Side-chain recognition between a nanobody and a helix-turn-helix protein

A glutamine stands on one of the helices of this site, its amide able to give and accept hydrogen bonds and its stem able to lie against a ring. It belongs to the target, a Corynebacterium DNA-binding protein with a helix-turn-helix domain. The binder is a nanobody, and both chains are numbered sequentially, without an antibody numbering scheme.

Target sequence: MSTEDKRRSPEPAWLLNITTDSRHAIAQRLGISHTKLNRQINGTTPLTADLVLNIAHAYKADPIRALLQAGKLTPSDMRPYSAANNALAALTNKTLLQELLRREPVEGD

Starting nanobody: EVQLVESGGGLVQTGDSLRLSCAASGSIDGSYWVAWFRQAPGKQRELVARVFSSGTIQYADFAKVRFTISRDTAKQTVYLQMSSLRPEDTAVYYCAVVTFTNAYWGQGTQVTVSS

In silico complex, binder last:
Amino acid sequence: MSTEDKRRSPEPAWLLNITTDSRHAIAQRLGISHTKLNRQINGTTPLTADLVLNIAHAYKADPIRALLQAGKLTPSDMRPYSAANNALAALTNKTLLQELLRREPVEGD
Amino acid sequence: EVQLVESGGGLVQTGDSLRLSCAASGSIDGSYWVAWFRQAPGKQRELVARVFSSGTIQYADFAKVRFTISRDTAKQTVYLQMSSLRPEDTAVYYCAVVTFTNAYWGQGTQVTVSS
């Protein structure tokens, strides 16, 4: 691990909110190459929504929350679904984000 | 944006206690959780302990009995009290503050436990 890697956050929030397992353990659990995982996490190759979803599913975490945290969805993307659900129909982007923050990162309910 | 600075590391003997501090440059009140991680030479980084905004605390199995995480919100500081230190606790200890979209990490503080 390089000195530069130690200074930057090596694990992003979306990943840490799913699991605190090492990248080695994550790669083994998914059956993917450790190198491929590292490239996307470090930003050497673009982070894909597929990887985010695969990790969220493997750890039974909320996939929508993971996509939002990873920047693959925005609060604005959620607005049509908020209009279809009365509990979320009047939510602003700020209020929706506050609700997602209130939820602890736990199993996929 | 938050900067984190760890302190309190050093060279100690087996059985000693040590208190690590992590000072934040700004408010961490909006954080989802704060934590200590460690990384020993040649090993993967691992969670030591974290405290969620709810006050819920999670410890790694190796830390449950010997280590205590705490937070002083007035000082914007996170602590790790380590007791009964062993050579296998030798590592760089990192503080982390995690929000919904961002993770902030300190530079790390070296803890070395001699036999």
């Amino acid at each position: 691990m390089s000195t530069e890697d130690k200074r930057r956050s090596p694990e992003p929030a979306w990943l840490l909110n799913i699991t605190t397992d090492s990248r080695h353990a994550i790669a083994q659990r998914l059956g993917i190459s450790h190198t491929k995982l590292n490239r996307q996490i470090n930003g050497t190759t673009p982070l894909t929504a597929d990887l985010v979803l695969n990790i969220a599913h493997a750890y039974k975490a909320d996939p929508i929350r993971a996509l939002l945290q990873a920047g693959k969805l925005t609060p604005s993307d959620m607005r049509p679904y908020s209009a279809a659900n009365n509990a979320l129909a009047a939510l602003t982007n700020k209020t929706l984000l506050q609700e997602l923050l209130r939820r602890e990162p736990v199993e996929g309910d | 944006e938050v900067q984190l600075v760890e302190s309190g590391g050093g060279l100690v003997q087996t059985g000693d206690s040590l208190r690590l501090s992590c000072a934040a440059s700004g408010s961490i009140d909006g954080s989802y959780w704060v934590a200590w991680f460690r990384q020993a030479p040649g090993k993967q980084r691992e969670l030591v302990a974290r405290v969620f905004s709810s006050g819920t605390i999670q410890y790694a199995d190796f830390a449950k009995v010997r280590f205590t995480i705490s937070r002083d919100t007035a000082k914007q500081t996170v602590y790790l009290q380590m007791s009964s230190l062993r050579p296998e606790d030798t590592a760089v200890y990192y503080c982390a503050v995690v929000t919904f979209t961002n993770a902030y990490w300190g530079q790390g503080t070296q803890v070395t436990v001699s036999s």

Every structure and every effect on binding described here is computed, not measured.

At the start, the binder's CDR3 loop places Phe100 against that glutamine, Gln69. Binder Trp33 meets target Leu16 and Asn17, the framework rests on target Pro10, Thr20 and Ser22, and binder Tyr32, Phe52 and Ser54 reach toward the target's C-terminal end. Each trial mutates the best nanobody so far, called the parent, which is replaced only when a variant comes out ahead.

1. Phenylalanine 52 to isoleucine, with threonine 101 to serine, is predicted to be harmful. In the parent, CDR2's Phe52 lies against target Glu104 and Pro105, while CDR3's Thr101 only grazes target Ala13 and Gln69. The variant cannot be placed reliably. Losing the flat ring may be the greater cost, but the two effects are not separated.

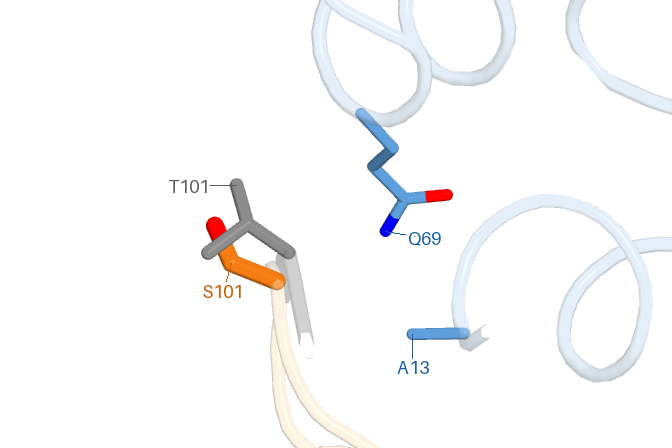
Threonine 101 to serine near target Ala13 and Gln69, with the old side chain gray, the new one orange and target residues blue. Dashes in these pictures mark polar contacts in a single prediction; the text goes by what most predictions agree on, which may be fewer bonds.

2. Serine 54 to tyrosine, with threonine 101 to tryptophan, is predicted to be harmless. Position 54 in CDR2 gives up its hydrogen bond to target Glu104, while the tryptophan spreads over target Leu68, Gln69 and Pro75, and the binder shifts. A gain may offset a loss, or both may matter little. The parent stays.

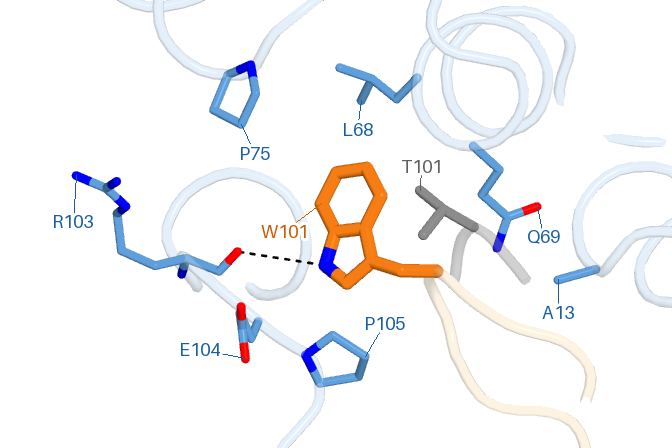
Threonine 101 to tryptophan, with target residues including Leu68, Gln69 and Pro75.

3. Arginine 50 to leucine is expected to reduce affinity sharply. This CDR2 arginine only brushes target Leu16 and Thr20, yet without it no dependable binding mode emerges. Such light contacts do not explain the loss; the arginine may support neighboring binder side chains.

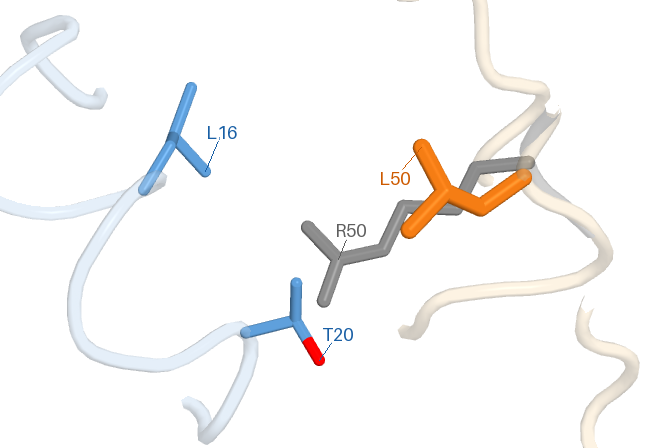
Arginine 50 to leucine, overlaid on the parent's pose beside target Leu16 and Thr20.

4. Serine 54 to glycine, with phenylalanine 100 to histidine, comes out level in the prediction and is not kept. Phe100 had nestled among target Arg65, Leu68, Gln69, Leu97, Leu100 and Leu101. Histidine retains only the packing and backbone hydrogen bond with Gln69, adding a backbone bond to target Asn17. Position 54 loses its bond to target Glu104, and binder Leu47 leaves target Thr20. A smaller polar ring may suffice while the backbone stays anchored.

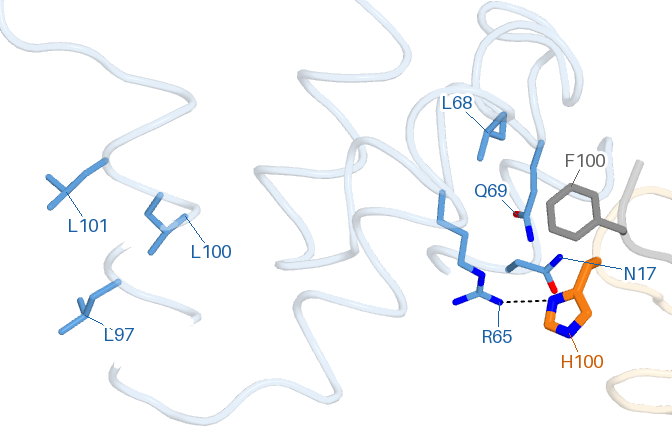
Phenylalanine 100 to histidine, with target Asn17, Arg65, Gln69 and nearby leucines.

5. Phenylalanine 52 to isoleucine, with phenylalanine 100 to valine, is predicted to impair binding severely. Two rings, one on target Glu104 and Pro105 and the other beside target Gln69, give way to branched aliphatic groups, and the docking becomes uncertain. Hydrophobicity alone seems not to replace their shape at one or both positions.

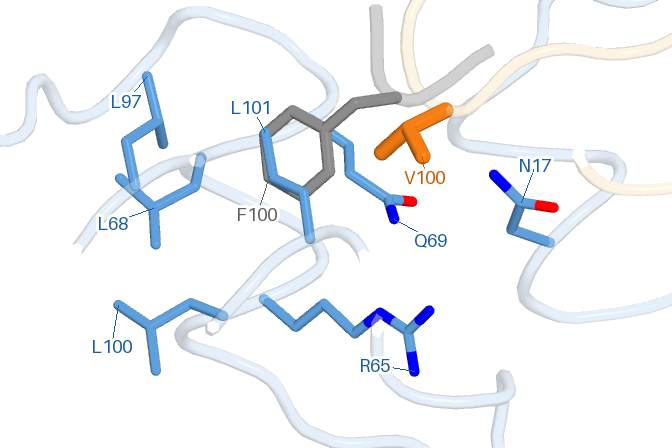
Phenylalanine 100 to valine, with target Arg65, Gln69 and nearby leucines.

6. Tyrosine 32 to arginine, with serine 54 to glycine, is predicted to be harmless and is not kept. CDR1's Tyr32 had touched target Asn17, Leu101 and Arg103 through Pro105, hydrogen-bonding to target Arg65 and the Arg103 backbone. Arginine touches and bonds to Asn17 alone, and the glycine has no lasting contact.

The binder repositions: its Trp33 trades a bond to target Asn17 for packing on Thr20, its Val98 moves from target Ala13 to Leu16, and its Phe100 leaves target Leu68. The contacts near the target's C-terminus thus appear replaceable.

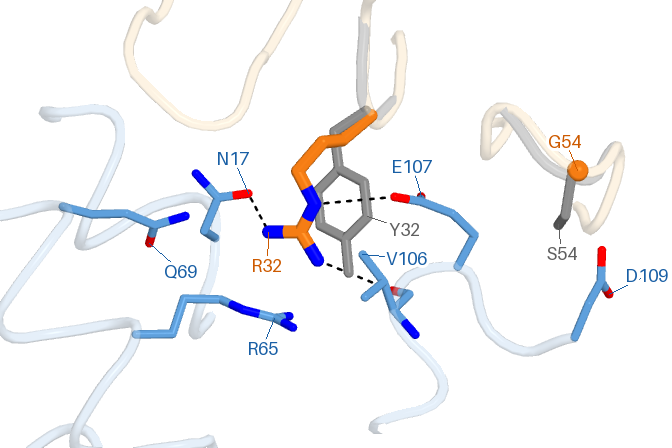
Tyrosine 32 to arginine and serine 54 to glycine near target Asn17 and Arg65, with the old binder overlaid on the new pose.

7. Tyrosine 32 to phenylalanine, with valine 98 to tryptophan, comes out far behind in the prediction. The first mutation removes a hydroxyl that can form hydrogen bonds, and the second puts a large ring where CDR3's valine rested on target Ala13. No clear arrangement results. Crowding against the helix is plausible, though either mutation could be responsible.

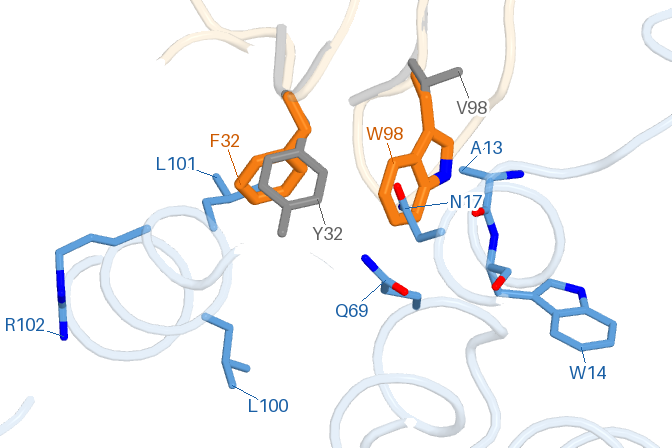
Tyrosine 32 to phenylalanine and valine 98 to tryptophan, overlaid on the parent's pose near target Ala13, Trp14 and Asn17.

8. Phenylalanine 52 to aspartate, with valine 98 to histidine, is expected to reduce affinity greatly. The complex is too uncertain for new contacts to be read. Aspartate would bring a negative charge toward target Glu104, and histidine a polar ring toward the methyl of target Ala13, so both are plausible mismatches.

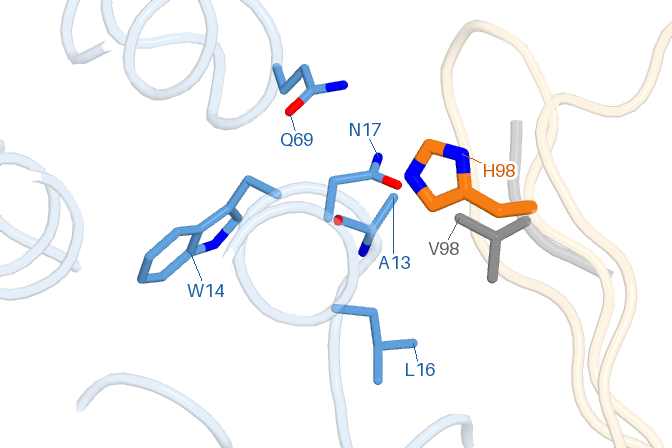
Valine 98 to histidine, overlaid on the parent's pose near target Ala13, Leu16 and Asn17.

9. Threonine 101 to lysine, with alanine 103 to lysine, is predicted to be very harmful. Both original CDR3 residues lie by target Ala13, the alanine fitting against it. The variant finds no reliable seat, perhaps because long, charged chains are costly to bury against this small nonpolar residue.

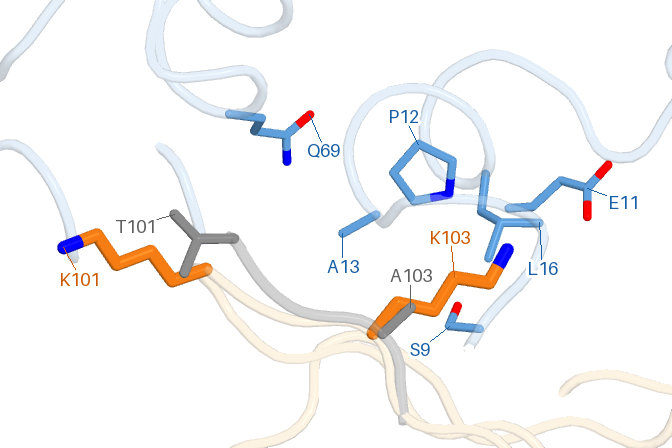
The lysine mutations at 101 and 103, overlaid on the parent's pose near target Pro12, Ala13 and Gln69.

10. Phenylalanine 52 to tyrosine, with alanine 103 to tyrosine, is predicted to impair binding greatly, and the variant's placement is doubtful. Position 52 only gains a hydroxyl near target Glu104 and Pro105, whereas position 103 gains a whole ring against target Ala13. Lack of room at 103 is the likelier, though unproven, cause.

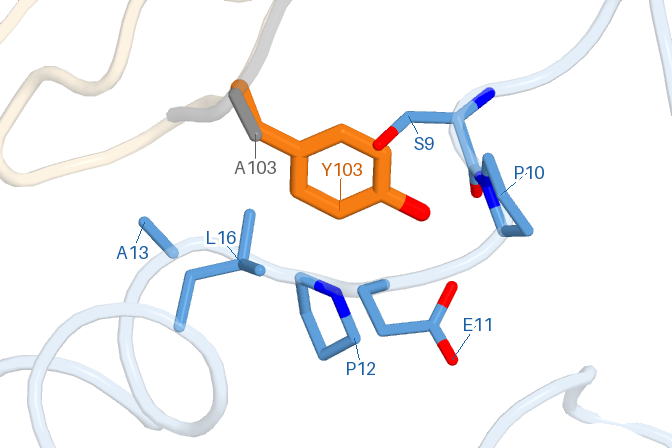
Alanine 103 to tyrosine, overlaid on the parent's pose near target Glu11, Pro12 and Ala13.

11. Phenylalanine 100 to arginine, with alanine 103 to threonine, falls far behind in the prediction. No trustworthy complex forms in the model. Arginine would carry positive charge toward target Arg65 and the leucines, and threonine would add a branch against target Ala13. Every enlargement of Ala103 so far accompanies a large predicted loss, always with a second mutation.

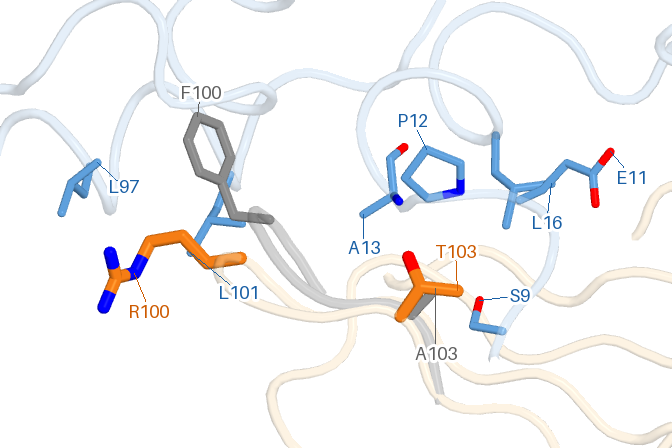
Phenylalanine 100 to arginine and alanine 103 to threonine, overlaid on the parent's pose with target Ala13, Leu97 and Leu101.

12. Tyrosine 32 to phenylalanine, with phenylalanine 100 to aspartate, is predicted to be harmful, leaving the binding mode unresolved. Position 32 can no longer form side-chain hydrogen bonds, and position 100 loses its ring. Although target Arg65 is close, a short carboxylate probably suits the surrounding leucines poorly.

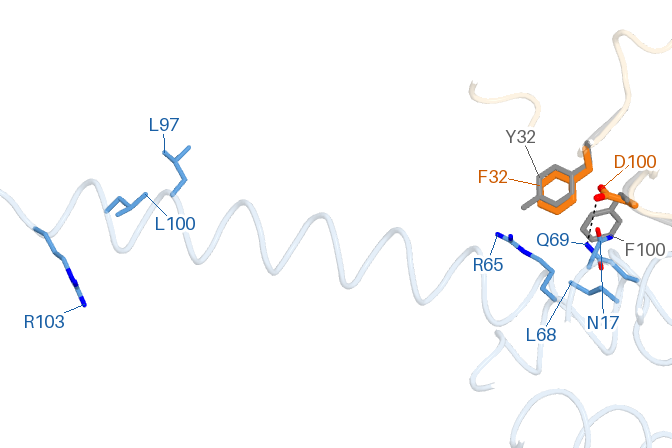
Phenylalanine 100 to aspartate and tyrosine 32 to phenylalanine, with target Asn17, Arg65, Leu68 and Gln69.

13. Serine 53 to proline, with asparagine 102 to threonine, is expected to enhance affinity greatly, and this variant becomes the parent. Position 53 in CDR2 makes no stable contact before or after, and position 102 in CDR3 still just skims target Ala13. Elsewhere, binder Val98 gains packing with target Leu16, and binder Trp105 with target Glu11. Proline and threonine both restrict backbone motion, so either or both may help hold the loops in a fitting shape.

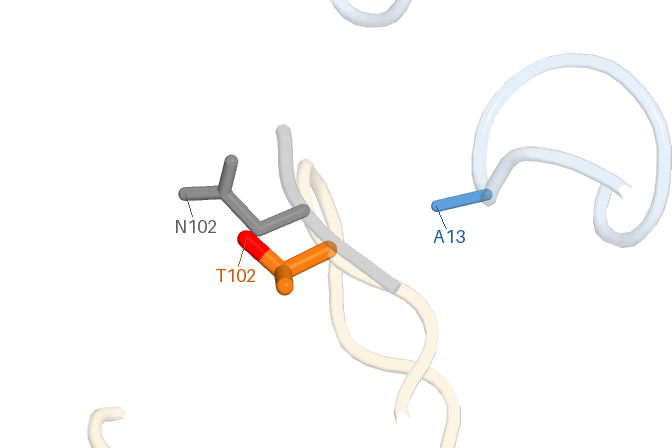
Asparagine 102 to threonine beside target Ala13.

14. Valine 34 to threonine, with glutamine 58 to glutamate, is predicted to be helpful, and both are carried forward. Neither the CDR1 nor the CDR2 position holds a contact with the target, before or after. The interface offers no explanation, though an effect within the nanobody is possible.

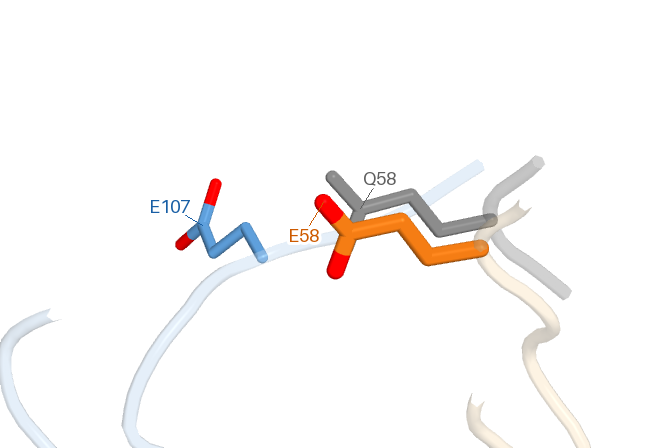
Glutamine 58 to glutamate, shown with target Glu107.

15. Threonine 101 to tyrosine is predicted to improve binding and joins the parent. The threonine had been only lightly touching target Ala13 and Leu97, whereas the ring lies against target Gln69. The binder shifts, and its framework Arg45 forms a salt bridge with target Glu11. The benefit may come from the broader packing, the charge pair or both.

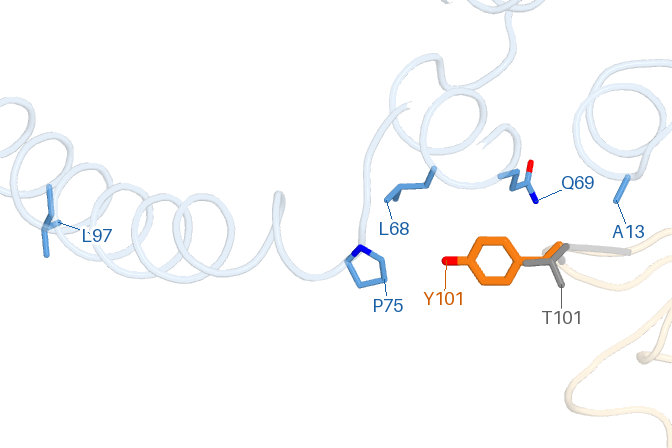
Threonine 101 to tyrosine, with target Ala13, Leu68, Gln69, Pro75 and Leu97.

16. Tyrosine 101 to lysine comes out behind in the prediction, so tyrosine stays. Firm contact with target Gln69 dwindles to glancing touches on Ala13, Leu68 and Gln69. A flexible, charged chain apparently covers this patch less well than a ring, consistent with the packing that tryptophan makes in trial 2.

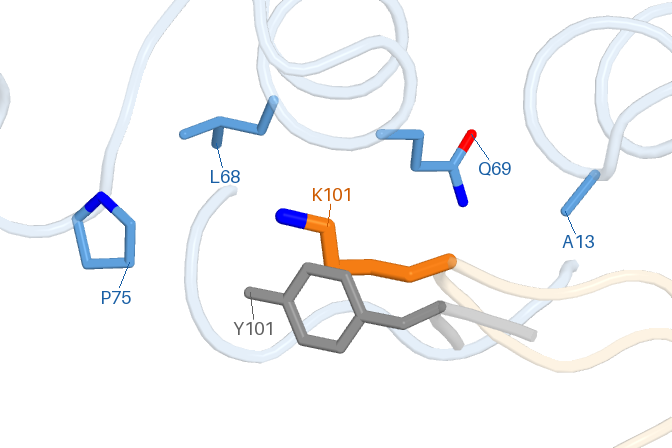
Tyrosine 101 to lysine, with target Ala13, Leu68, Gln69 and Pro75.

17. Valine 98 to alanine is expected to reduce affinity. Valine fits against target Ala13 and Leu16, while alanine loses both and scarcely reaches target Asn17. Removing two methyl groups probably leaves a gap at the helix face, and valine is retained.

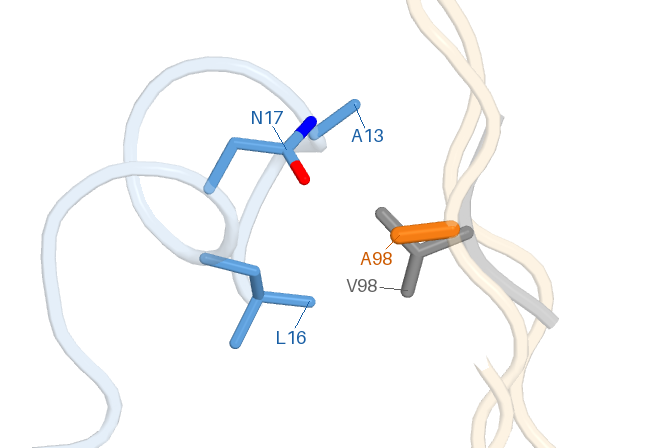
Valine 98 to alanine, with target Ala13, Leu16 and Asn17.

The best design is the parent from trial 15, carrying Thr34, Pro53, Glu58, Tyr101 and Thr102. It comes out far ahead of the start in the prediction, with a confidently modelled interface.

Final nanobody: EVQLVESGGGLVQTGDSLRLSCAASGSIDGSYWTAWFRQAPGKQRELVARVFPSGTIEYADFAKVRFTISRDTAKQTVYLQMSSLRPEDTAVYYCAVVTFYTAYWGQGTQVTVSS

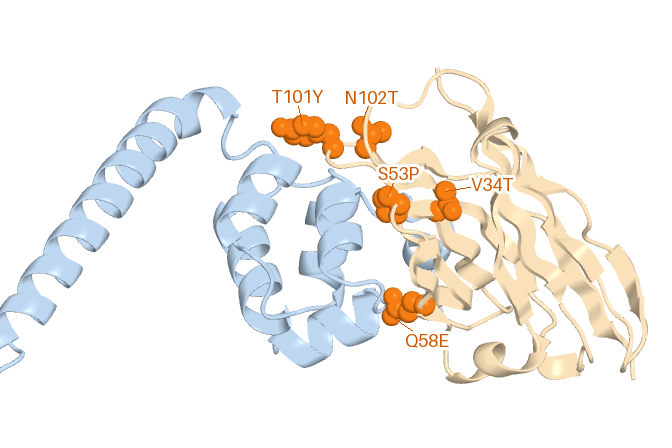
The final complex, with the target pale blue, the binder pale orange and side chains that differ from the start as orange spheres.

The predictions favor a binder that grips two helical patches. At target Gln69, they favor rings: binder Phe100 also covers Arg65 and Leu68 and bonds to Gln69 through its backbone, with Tyr101 alongside. At target Ala13 and Leu16, they favor compact nonpolar side chains, valine at binder position 98 and alanine at 103. Binder Trp33 and Trp105 also cover Leu16, and target Asn17 takes hydrogen bonds from binder Trp33 and the Thr99 backbone.

The framework holds the adjoining loops. Binder Phe37 and Leu47 rest on target Thr20, Gln44 bonds to target Arg8, and Arg45 supplies a positive partner for target Glu11. The starting contacts of binder Tyr32, Phe52 and Ser54 are absent from the final model.

The predictions also favor keeping binder Arg50, the Pro53 and Thr102 pair, and the Thr34 and Glu58 pair, despite little direct contact. They disfavor leucine at 50, alanine at 98 and lysine at 101. Less certainly, because the evidence comes from paired mutations, they argue against replacing Phe52, enlarging 98 or 103, putting phenylalanine at 32, or placing a charged or small aliphatic side chain at 100.